Changing a nanobody's interface with a cupin domain

The target was a cupin type-2 domain-containing protein from Rhodobacterales, possibly one domain of the full protein. The site considered here was a group of beta strands and their neighboring loops, with a mixture of hydrophobic, acidic and histidine side chains.

Target sequence: MMIMQPGSKSSLRHWHETEDEFVMVTQGELVLVTDERETTVRPGDCATFAAGDTNGHHLINRSQTEARFLVVGTKVEKDVCTYSDVDLRVEINGENDRFTRKDGTDLK

The binder was a nanobody (VHH), starting from this sequence: EVQLQASGGGLVQAGGSLRLSCAASRSNFRFVEMGWYRQAPGKQRELVASILIPEVPKYPDSVKGRFAISRDNAENTVYLQMNSLKPEDTAVYYCNTLSHHWSTFWGQGTQVTVSS

The predicted pose of the binder on its target:
């Protein structure tokens, strides 16, 4: 269960190569931001994001009250997460993370 | 669990400056973004600065040019330099981290009071 204060975001907007994701709003009102649109989501509303789908996504709390959501993902040892709005990518290998630019160059 | 310790608040006159710091408690913690938020009495918490692991800072218009976020990778610490402070900057300031996916962690706040 994730708790979001007003003005906060759940994560950087992103997509996963190998992890499937499911989110469901449980309290308050959030905005689901994807490549195409921003959608208001309320308690009981759900969204899924399949592994390899490059449609970047995250939640933003633009309301004046606390909001909450449930997130479930597939547990994988290796993954790549690409951030849609910034030149950032992370290679995940267990507890090890290697951050790069999208072209694969290391960060400064 | 990661614990964040925000410090450096205090009382300052309008036009003055303060520098806040936020240190993470675990040496092996990795995060993709750290941010500073503030909450004035009777108001909602709002973002005032964020910085990605690759050091790309972002600011809302209300503080852009006056606040600067920076990080010390060796000490796992993030700073907020606040200049040209105004009475409306009075609030409890909180630091927050994002991990590489849907995980957020919050620190305890530090009070900043700007007198006119």
């Amino acid at each position: 269960m994730m708790i979001m204060q007003p003005g906060s975001k759940s994560s950087l907007r992103h997509w996963h190569e190998t992890e499937d994701e499911f989110v469901m709003v449980t309290q308050g009102e959030l905005v689901l931001v994807t490549d195409e649109r921003e959608t208001t989501v309320r308690p009981g509303d759900c969204a899924t994001f399949a592994a390899g789908d490059t449609n970047g996504h995250h939640l933003i709390n633009r309301s004046q009250t606390e909001a909450r959501f449930l997130v479930v993902g597939t547990k994988v040892e290796k993954d790549v997460c690409t951030y849609s709005d910034v030149d950032l990518r992370v290679e995940i290998n267990g507890e090890n993370d290697r951050f790069t630019r999208k072209d694969g160059t290391d960060l400064k | 669990e990661v614990q964040l310790q925000a410090s450096g608040g205090g009382l300052v006159q309008a036009g003055g400056s303060l520098r806040l710091s936020c240190a993470a408690s675990r040496s092996n913690f990795r995060f993709v973004e750290m941010g500073w938020y503030r909450q004035a009495p009777g108001k909602q918490r709002e973002l005032v600065a964020s910085i990605l692991i690759p050091e790309v800072p972002k600011y809302p218009d209300s503080v852009k040019g006056r606040f600067a976020i920076s990080r010390d990778n060796a000490e796992n610490t993030v700073y907020l330099q606040m200049n040209s402070l105004k009475p409306e900057d009075t609030a409890v300031y909180y630091c927050n981290t994002l991990s590489h996916h849907w995980s957020t962690f919050w620190g305890q706040g530090t009070q900043v009071t700007v007198s006119s």

Residues are numbered sequentially along each chain, not by an antibody scheme, and CDR1, CDR2 and CDR3 are the nanobody's variable loops. All structures and binding effects described here were inferred by computation, not observed. The starting design had no reliably modelled position on the target. Each round applied its changes to the baseline, the best design up to that point.

Round 1 introduced p.Lys58Met/p.His100Trp, in CDR2 and CDR3, and the design ranked about level with the baseline. Binder Met58 lay against target Lys9, and binder Trp100 against target Met2. Both new side chains offered nonpolar surface, but these contacts brought no clear advantage, and the starting design remained the baseline.

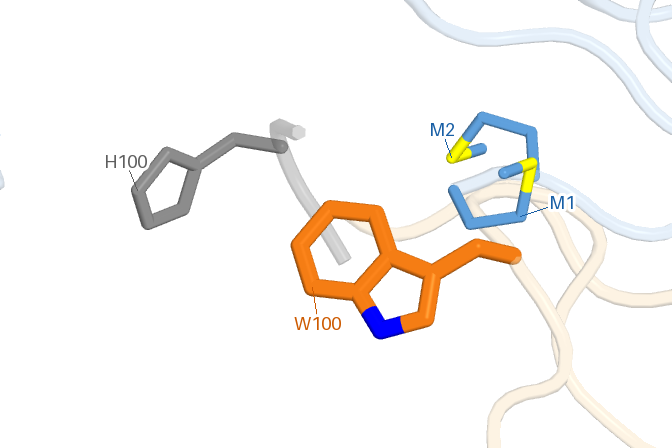
The p.His100Trp change near target Met1 and Met2, with the old binder laid onto the new pose, the old side chain gray, the new one orange and target residues blue. Throughout, dashed lines are the polar contacts of just the one model drawn; a bond that most other predictions lack is treated as absent in the text.

Round 2 tried p.Val32Phe/p.Glu33Asn/p.Ile53Phe, which gave a poorer predicted binder. The changes added aromatic bulk to CDR1 and CDR2 and removed a negative charge. Neither this variant nor the baseline could be placed with confidence, so contacts could not explain the result. The changes were dropped.

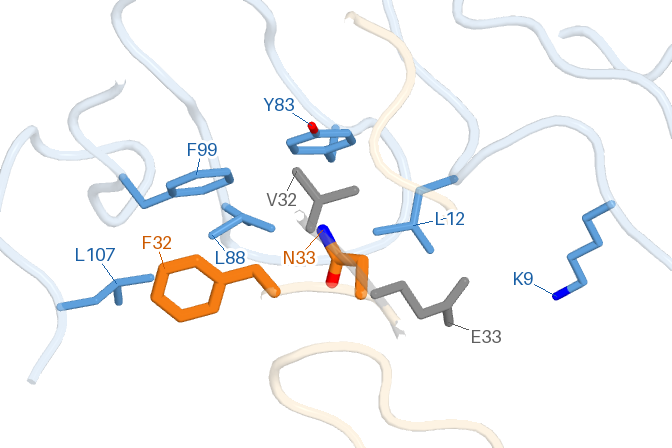
The p.Val32Phe/p.Glu33Asn changes with target Lys9, Leu12, Tyr83 and Phe99.

In round 3, p.Pro54Leu/p.His100Gly/p.His101Pro came out ahead in the prediction and became the baseline. The binder now had a defined pose. In CDR2, Leu54 met target Leu88 and Leu107, a natural pairing of hydrophobic side chains. In CDR3, Pro101 rested against target His14, His16 and Cys81, while Gly100 grazed target Ser11 and Tyr83. Glycine permits unusual backbone angles and proline restricts them, so together they may have shaped the loop to fit, although their effect could not be separated from the leucine's.

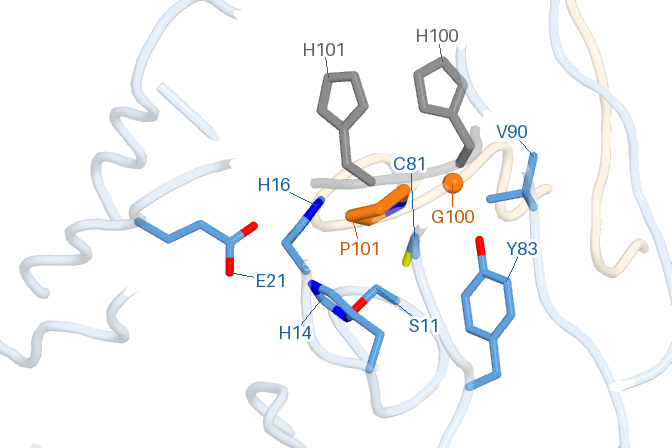
The p.His100Gly/p.His101Pro changes with target Ser11, His14, His16, Cys81 and Tyr83.

Round 4 made p.Glu33Leu/p.Lys58Glu/p.Ser99Arg, a set predicted to stabilize the complex. Binder Ser99 had had no consistent partner, whereas Arg99 formed a salt bridge, a pairing of opposite charges, with target Asp97 and a hydrogen bond to the backbone of target Glu95. Binder Glu33 gave up a salt bridge to target Lys9, its replacement only brushing that lysine and target Leu12. Binder position 58 made no lasting contact before or after. Elsewhere, binder Arg30, Val32 and Tyr37 gained contacts with target Phe99, Tyr83 and Ser8, respectively. A positive charge beside an acidic stretch was a plausible contributor, and all three changes were carried forward.

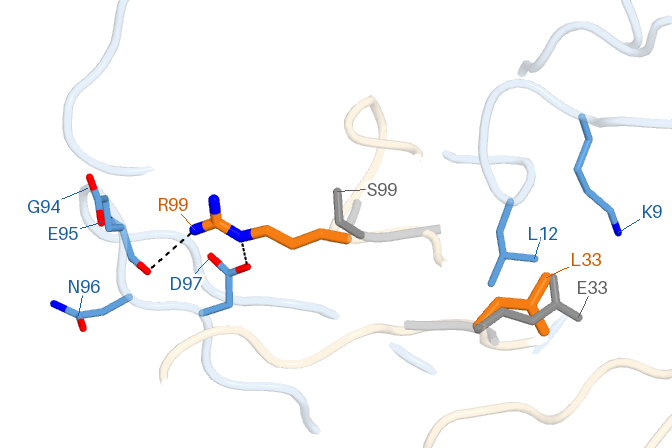
The p.Glu33Leu/p.Ser99Arg changes with target Lys9, Leu12, Glu95 and Asp97.

With p.Val32Leu/p.Leu33Tyr/p.Gly100Ala, the round 5 design ranked lower and was set aside. Binder Val32 had touched target Leu12, Tyr83 and Phe99, but Leu32 kept only the phenylalanine. Binder Tyr33 found no stable partner, though Ala100 settled against target Tyr83. Binder Arg30 and Ile53 both lost target Phe99, and Ile53 also lost target Leu88. The larger side chains may have pushed CDR1 and CDR2 away from this hydrophobic patch.

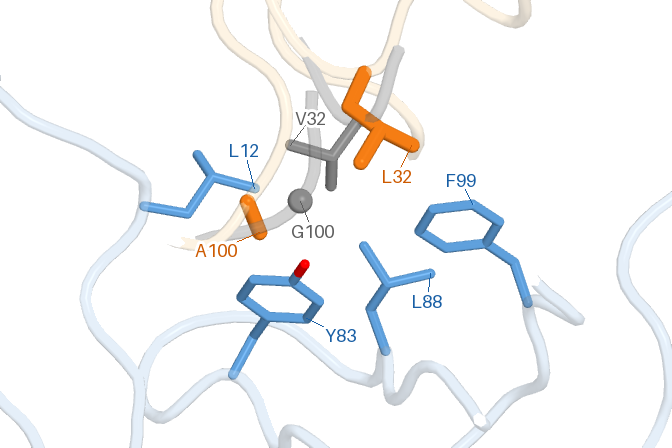
The p.Val32Leu/p.Gly100Ala changes with target Leu12, Tyr83, Leu88 and Phe99.

Round 6 tested p.Leu33Ile alone, and predicted binding was essentially unchanged. In CDR1, isoleucine sat more firmly against target Leu12 than leucine had. Other contacts appeared, including a salt bridge from binder Glu58 to target Lys9, while binder Gln44 lost target Gln64. Added contacts did not amount to a better design here, and the baseline kept leucine.

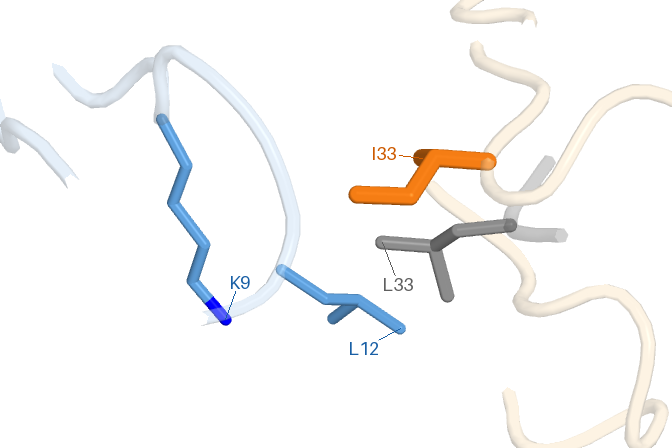
The p.Leu33Ile change beside target Lys9 and Leu12.

Round 7 altered CDR3 with p.Leu98Gln/p.Trp102Tyr/p.Thr104Glu, and the result was predicted to bind better. Binder Leu98 had leaned on target Ser11, whereas the amide of Gln98 hydrogen-bonded to the backbone of target Ser10, a reasonable match for a polar loop. Binder Tyr102 preserved the tryptophan's contacts with target His14, Phe69 and Val71 and its hydrogen bond to target Glu21. It gave up target Ser10, Val23 and His57 but reached Met2, which binder position 104 touched both before and after. Binder Glu58 also paired with target Lys9. The three changes entered the baseline together, so none could claim sole credit.

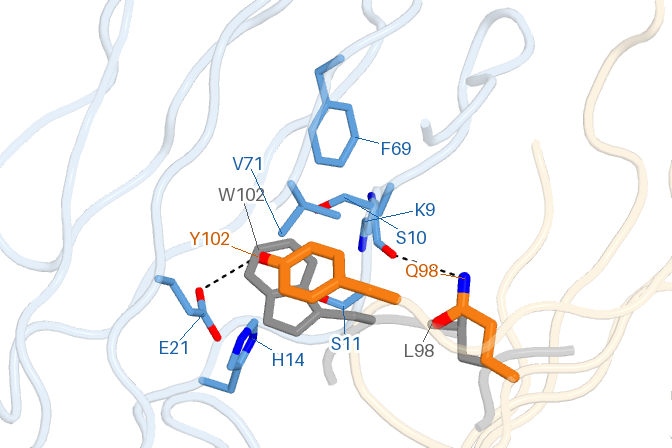
The p.Leu98Gln/p.Trp102Tyr changes with target Ser10, His14, Glu21, Phe69 and Val71.

In round 8, p.Val32Thr/p.Arg99Glu came out far behind in the prediction and was discarded. In the baseline, binder Val32 lay against target Tyr83 and Phe99, and binder Arg99 engaged target Glu95 and Asp97. The variant had no dependable pose. A hydroxyl would probably suit the aromatic patch poorly, and a glutamate would be expected to repel the target's acids, but neither explanation was tested alone.

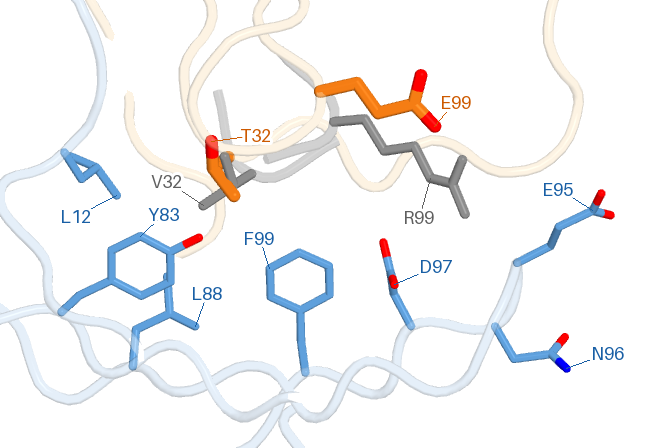
The p.Val32Thr/p.Arg99Glu changes with target Tyr83, Glu95, Asp97 and Phe99.

Round 9 combined p.Arg99His/p.Pro101Ser/p.Glu104Leu, which were predicted to destabilize the complex. Binder His99 still hydrogen-bonded to target Asp97, but this shorter, mostly neutral residue lacked the salt bridge and the bond to target Glu95. Binder Ser101 lost target Cys81 while forming hydrogen bonds to target Ser11 and His16, and binder position 104 moved from target Met2 to Ser10. Binder Tyr102 also lost its bond to target Glu21. The new polar contacts apparently did not compensate, and the baseline stood.

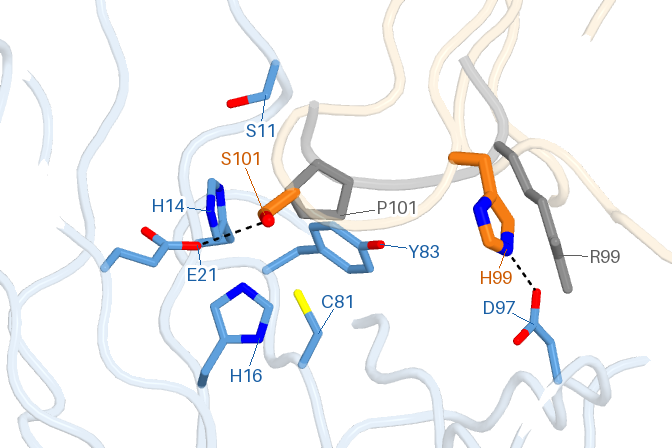
The p.Arg99His/p.Pro101Ser changes with target Ser11, His14, His16 and Asp97.

The round 10 variant, p.Arg30Ser/p.Arg99Leu, was predicted to bind worse. In CDR1, Ser30 stayed against target Phe99 and added hydrogen bonds to target Asp97. Binder Leu99, however, had no charge or side-chain donor to offer and held none of the arginine's contacts. The hydrogen bonds from binder Gln98 and Tyr102 also disappeared, suggesting a wider disturbance of CDR3. Both arginines stayed in the baseline.

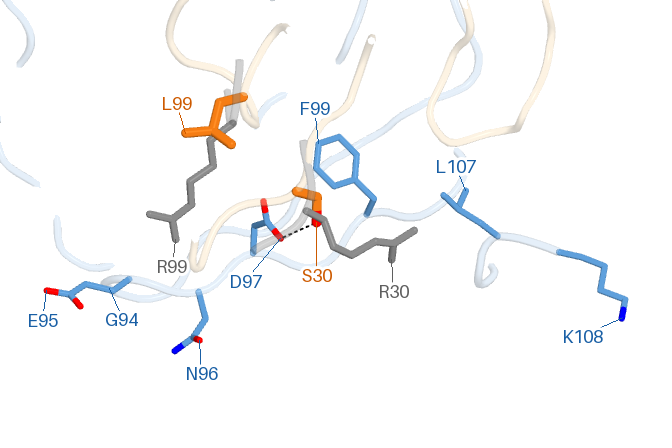
The p.Arg30Ser/p.Arg99Leu changes with target Glu95, Asp97, Phe99 and Leu107.

Round 11 brought p.Arg26Lys/p.Pro101Ser/p.Tyr102Val and came out roughly even with the baseline. Binder position 26 remained at the fringe of target Glu95, and binder Ser101 again hydrogen-bonded to target His16. Binder Val102 only skimmed target Met2 and Glu21, giving up the tyrosine's broad packing. Gains elsewhere, including a backbone hydrogen bond from binder Gly100 to target Tyr83, may have offset this. The changes were not kept, but they showed that the prediction did not require a ring at 102.

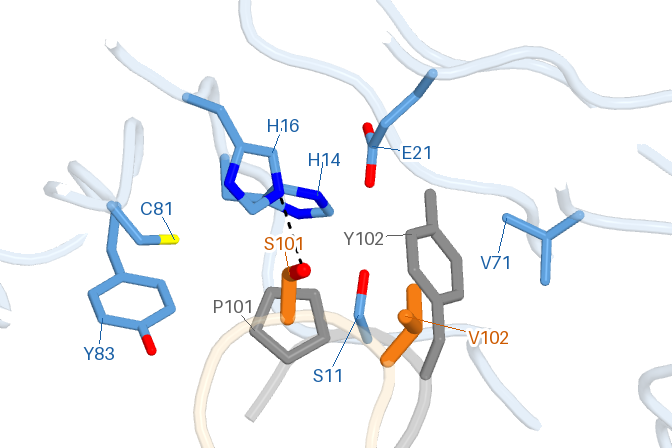
The p.Pro101Ser/p.Tyr102Val changes with target His14, His16, Glu21 and Val71.

In round 12, p.Arg30Lys/p.Arg99Lys/p.Tyr102Arg left the ranking about where it was. Binder Lys30 still touched target Phe99, and binder Lys99 reproduced the salt bridge to target Asp97 and the bond to the Glu95 backbone, consistent with positive charge being what counted there. Binder Arg102 retained target Val71 and traded the ring's other contacts for a salt bridge with target Glu19. The baseline was unchanged.

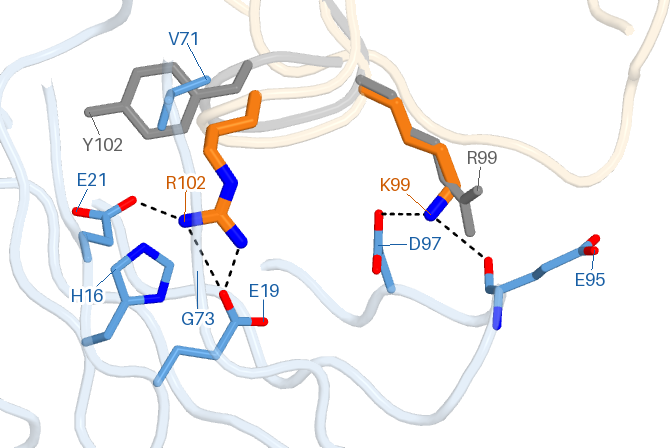
The p.Arg99Lys/p.Tyr102Arg changes with target Glu19, Val71, Glu95 and Asp97.

Round 13 applied p.Leu52Phe/p.Gly100Asp/p.Tyr102Asp and produced a poorer predicted binder, which was not retained. Binder Phe52 touched target Leu12 as the leucine had, and binder Asp100 made only a glancing contact with target Ile92. Binder Asp102 replaced the tyrosine's packing with a negative charge close to target Glu19 and Glu21. Repulsion was a likely contributor, although binder Leu54 also lost target Leu88, and binder Arg99 lost its bond to the target backbone.

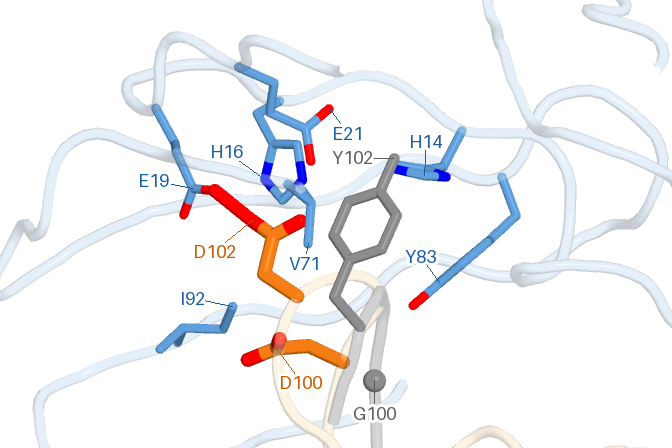
The p.Gly100Asp/p.Tyr102Asp changes with target Glu19, Glu21, Tyr83 and Ile92.

Carrying p.Val32Ala/p.Tyr102Phe/p.Glu104Met, the round 14 design ranked far lower and was rejected. It could not be positioned reliably, so only the old contacts offered clues. Alanine shortened the side chain that had met target Tyr83 and Phe99, phenylalanine lacked the hydroxyl for bonding to target Glu21, and methionine removed a charge near target Met2. Because round 11 had tolerated losing that hydroxyl, its absence alone seemed an unlikely explanation.

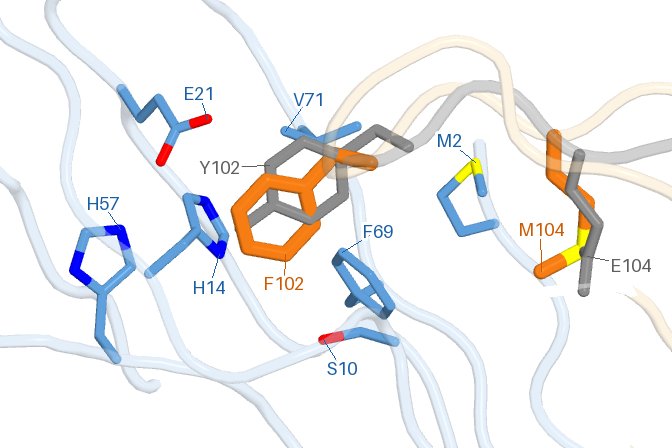
The p.Tyr102Phe/p.Glu104Met changes with target Met2, His14, Glu21, Phe69 and Val71.

Round 15 made the single CDR2 change p.Leu52Asn, which ranked higher and became the baseline. The leucine had rested on target Leu12, while asparagine only lightly touched target Leu12 and Val86. Meanwhile, binder Val32 regained target Leu12 and binder Pro101 gained target Ser11. The improvement belonged to this change, but its own contacts did not explain it. A less bulky, polar residue may have let other parts of the binder settle closer.

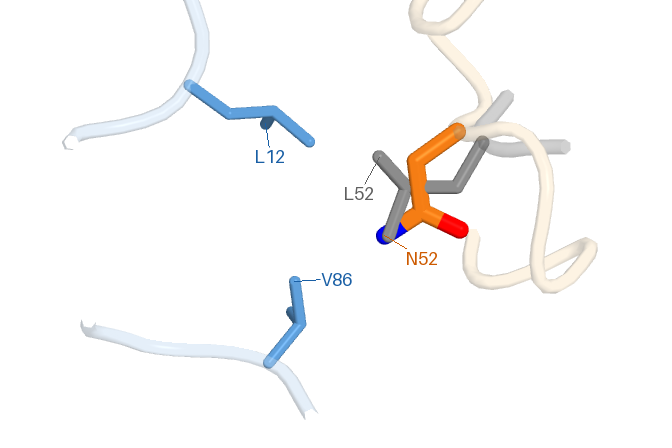
The p.Leu52Asn change beside target Leu12 and Val86.

In round 16, p.Val56Ile/p.Ser103Arg gave a better predicted binder, and both changes were kept. Neither position, in CDR2 and CDR3 respectively, contacted the target consistently before or after. The visible gain was a hydrogen bond from binder Arg30 to the backbone of target Leu107. An indirect effect on loop shape or overall charge was possible, but the contacts left the cause unresolved.

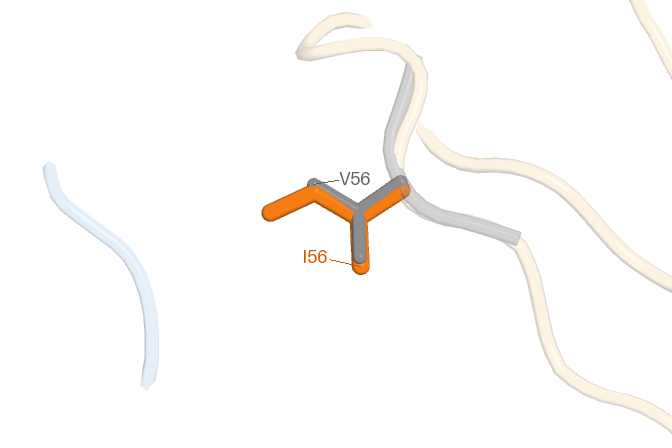
The p.Val56Ile change, with no target residue close enough to be drawn.

That design was the best overall, ranking far higher than the start and having a confidently predicted interface. Relative to the start, it carried p.Glu33Leu/p.Leu52Asn/p.Pro54Leu/p.Val56Ile/p.Lys58Glu in CDR1 and CDR2, and p.Leu98Gln/p.Ser99Arg/p.His100Gly/p.His101Pro/p.Trp102Tyr/p.Ser103Arg/p.Thr104Glu in CDR3.

Final sequence: EVQLQASGGGLVQAGGSLRLSCAASRSNFRFVLMGWYRQAPGKQRELVASINILEIPEYPDSVKGRFAISRDNAENTVYLQMNSLKPEDTAVYYCNTQRGPYREFWGQGTQVTVSS

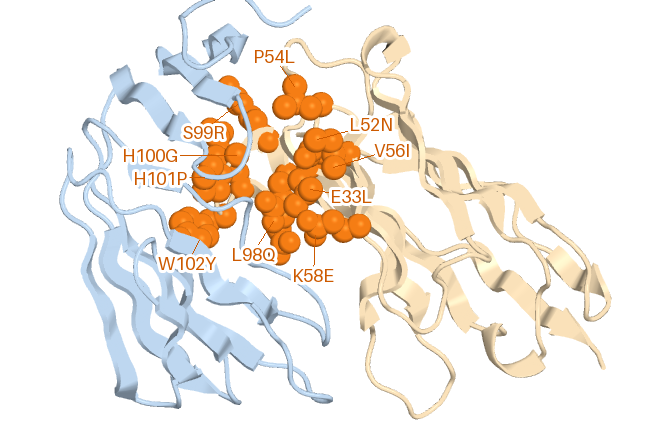
The whole final complex, with the target pale blue, the binder pale orange and side chains that differ from the start as orange spheres.

Taken together, the predictions favored a binder that covered the target's hydrophobic patch of Leu12, Tyr83, Val86, Leu88, Phe99 and Leu107 with aliphatic side chains, here binder Val32, Ile53 and Leu54. Beside these, binder Arg30 bonded to the target backbone, and asparagine was preferred to leucine at 52. Binder framework residues Tyr37, Gln44, Arg45 and Leu47, never varied, lined the target loop from Gln5 to Ser8, and binder Glu58 paired with target Lys9.

In CDR3, the predictions favored a hydrogen-bonding glutamine at 98, a long positive side chain at 99 facing target Glu95 and Asp97, and glycine and proline at 100 and 101. Tyrosine at 102 combined packing with a hydrogen bond to target Glu21, though valine and arginine were tolerated alongside other changes. The cautions came from combined changes and so remain inferences: the predictions went against replacing binder Val32, enlarging Gly100, giving up the positive charge at 99, and placing an acid at 99 or 102, next to the target's own acids.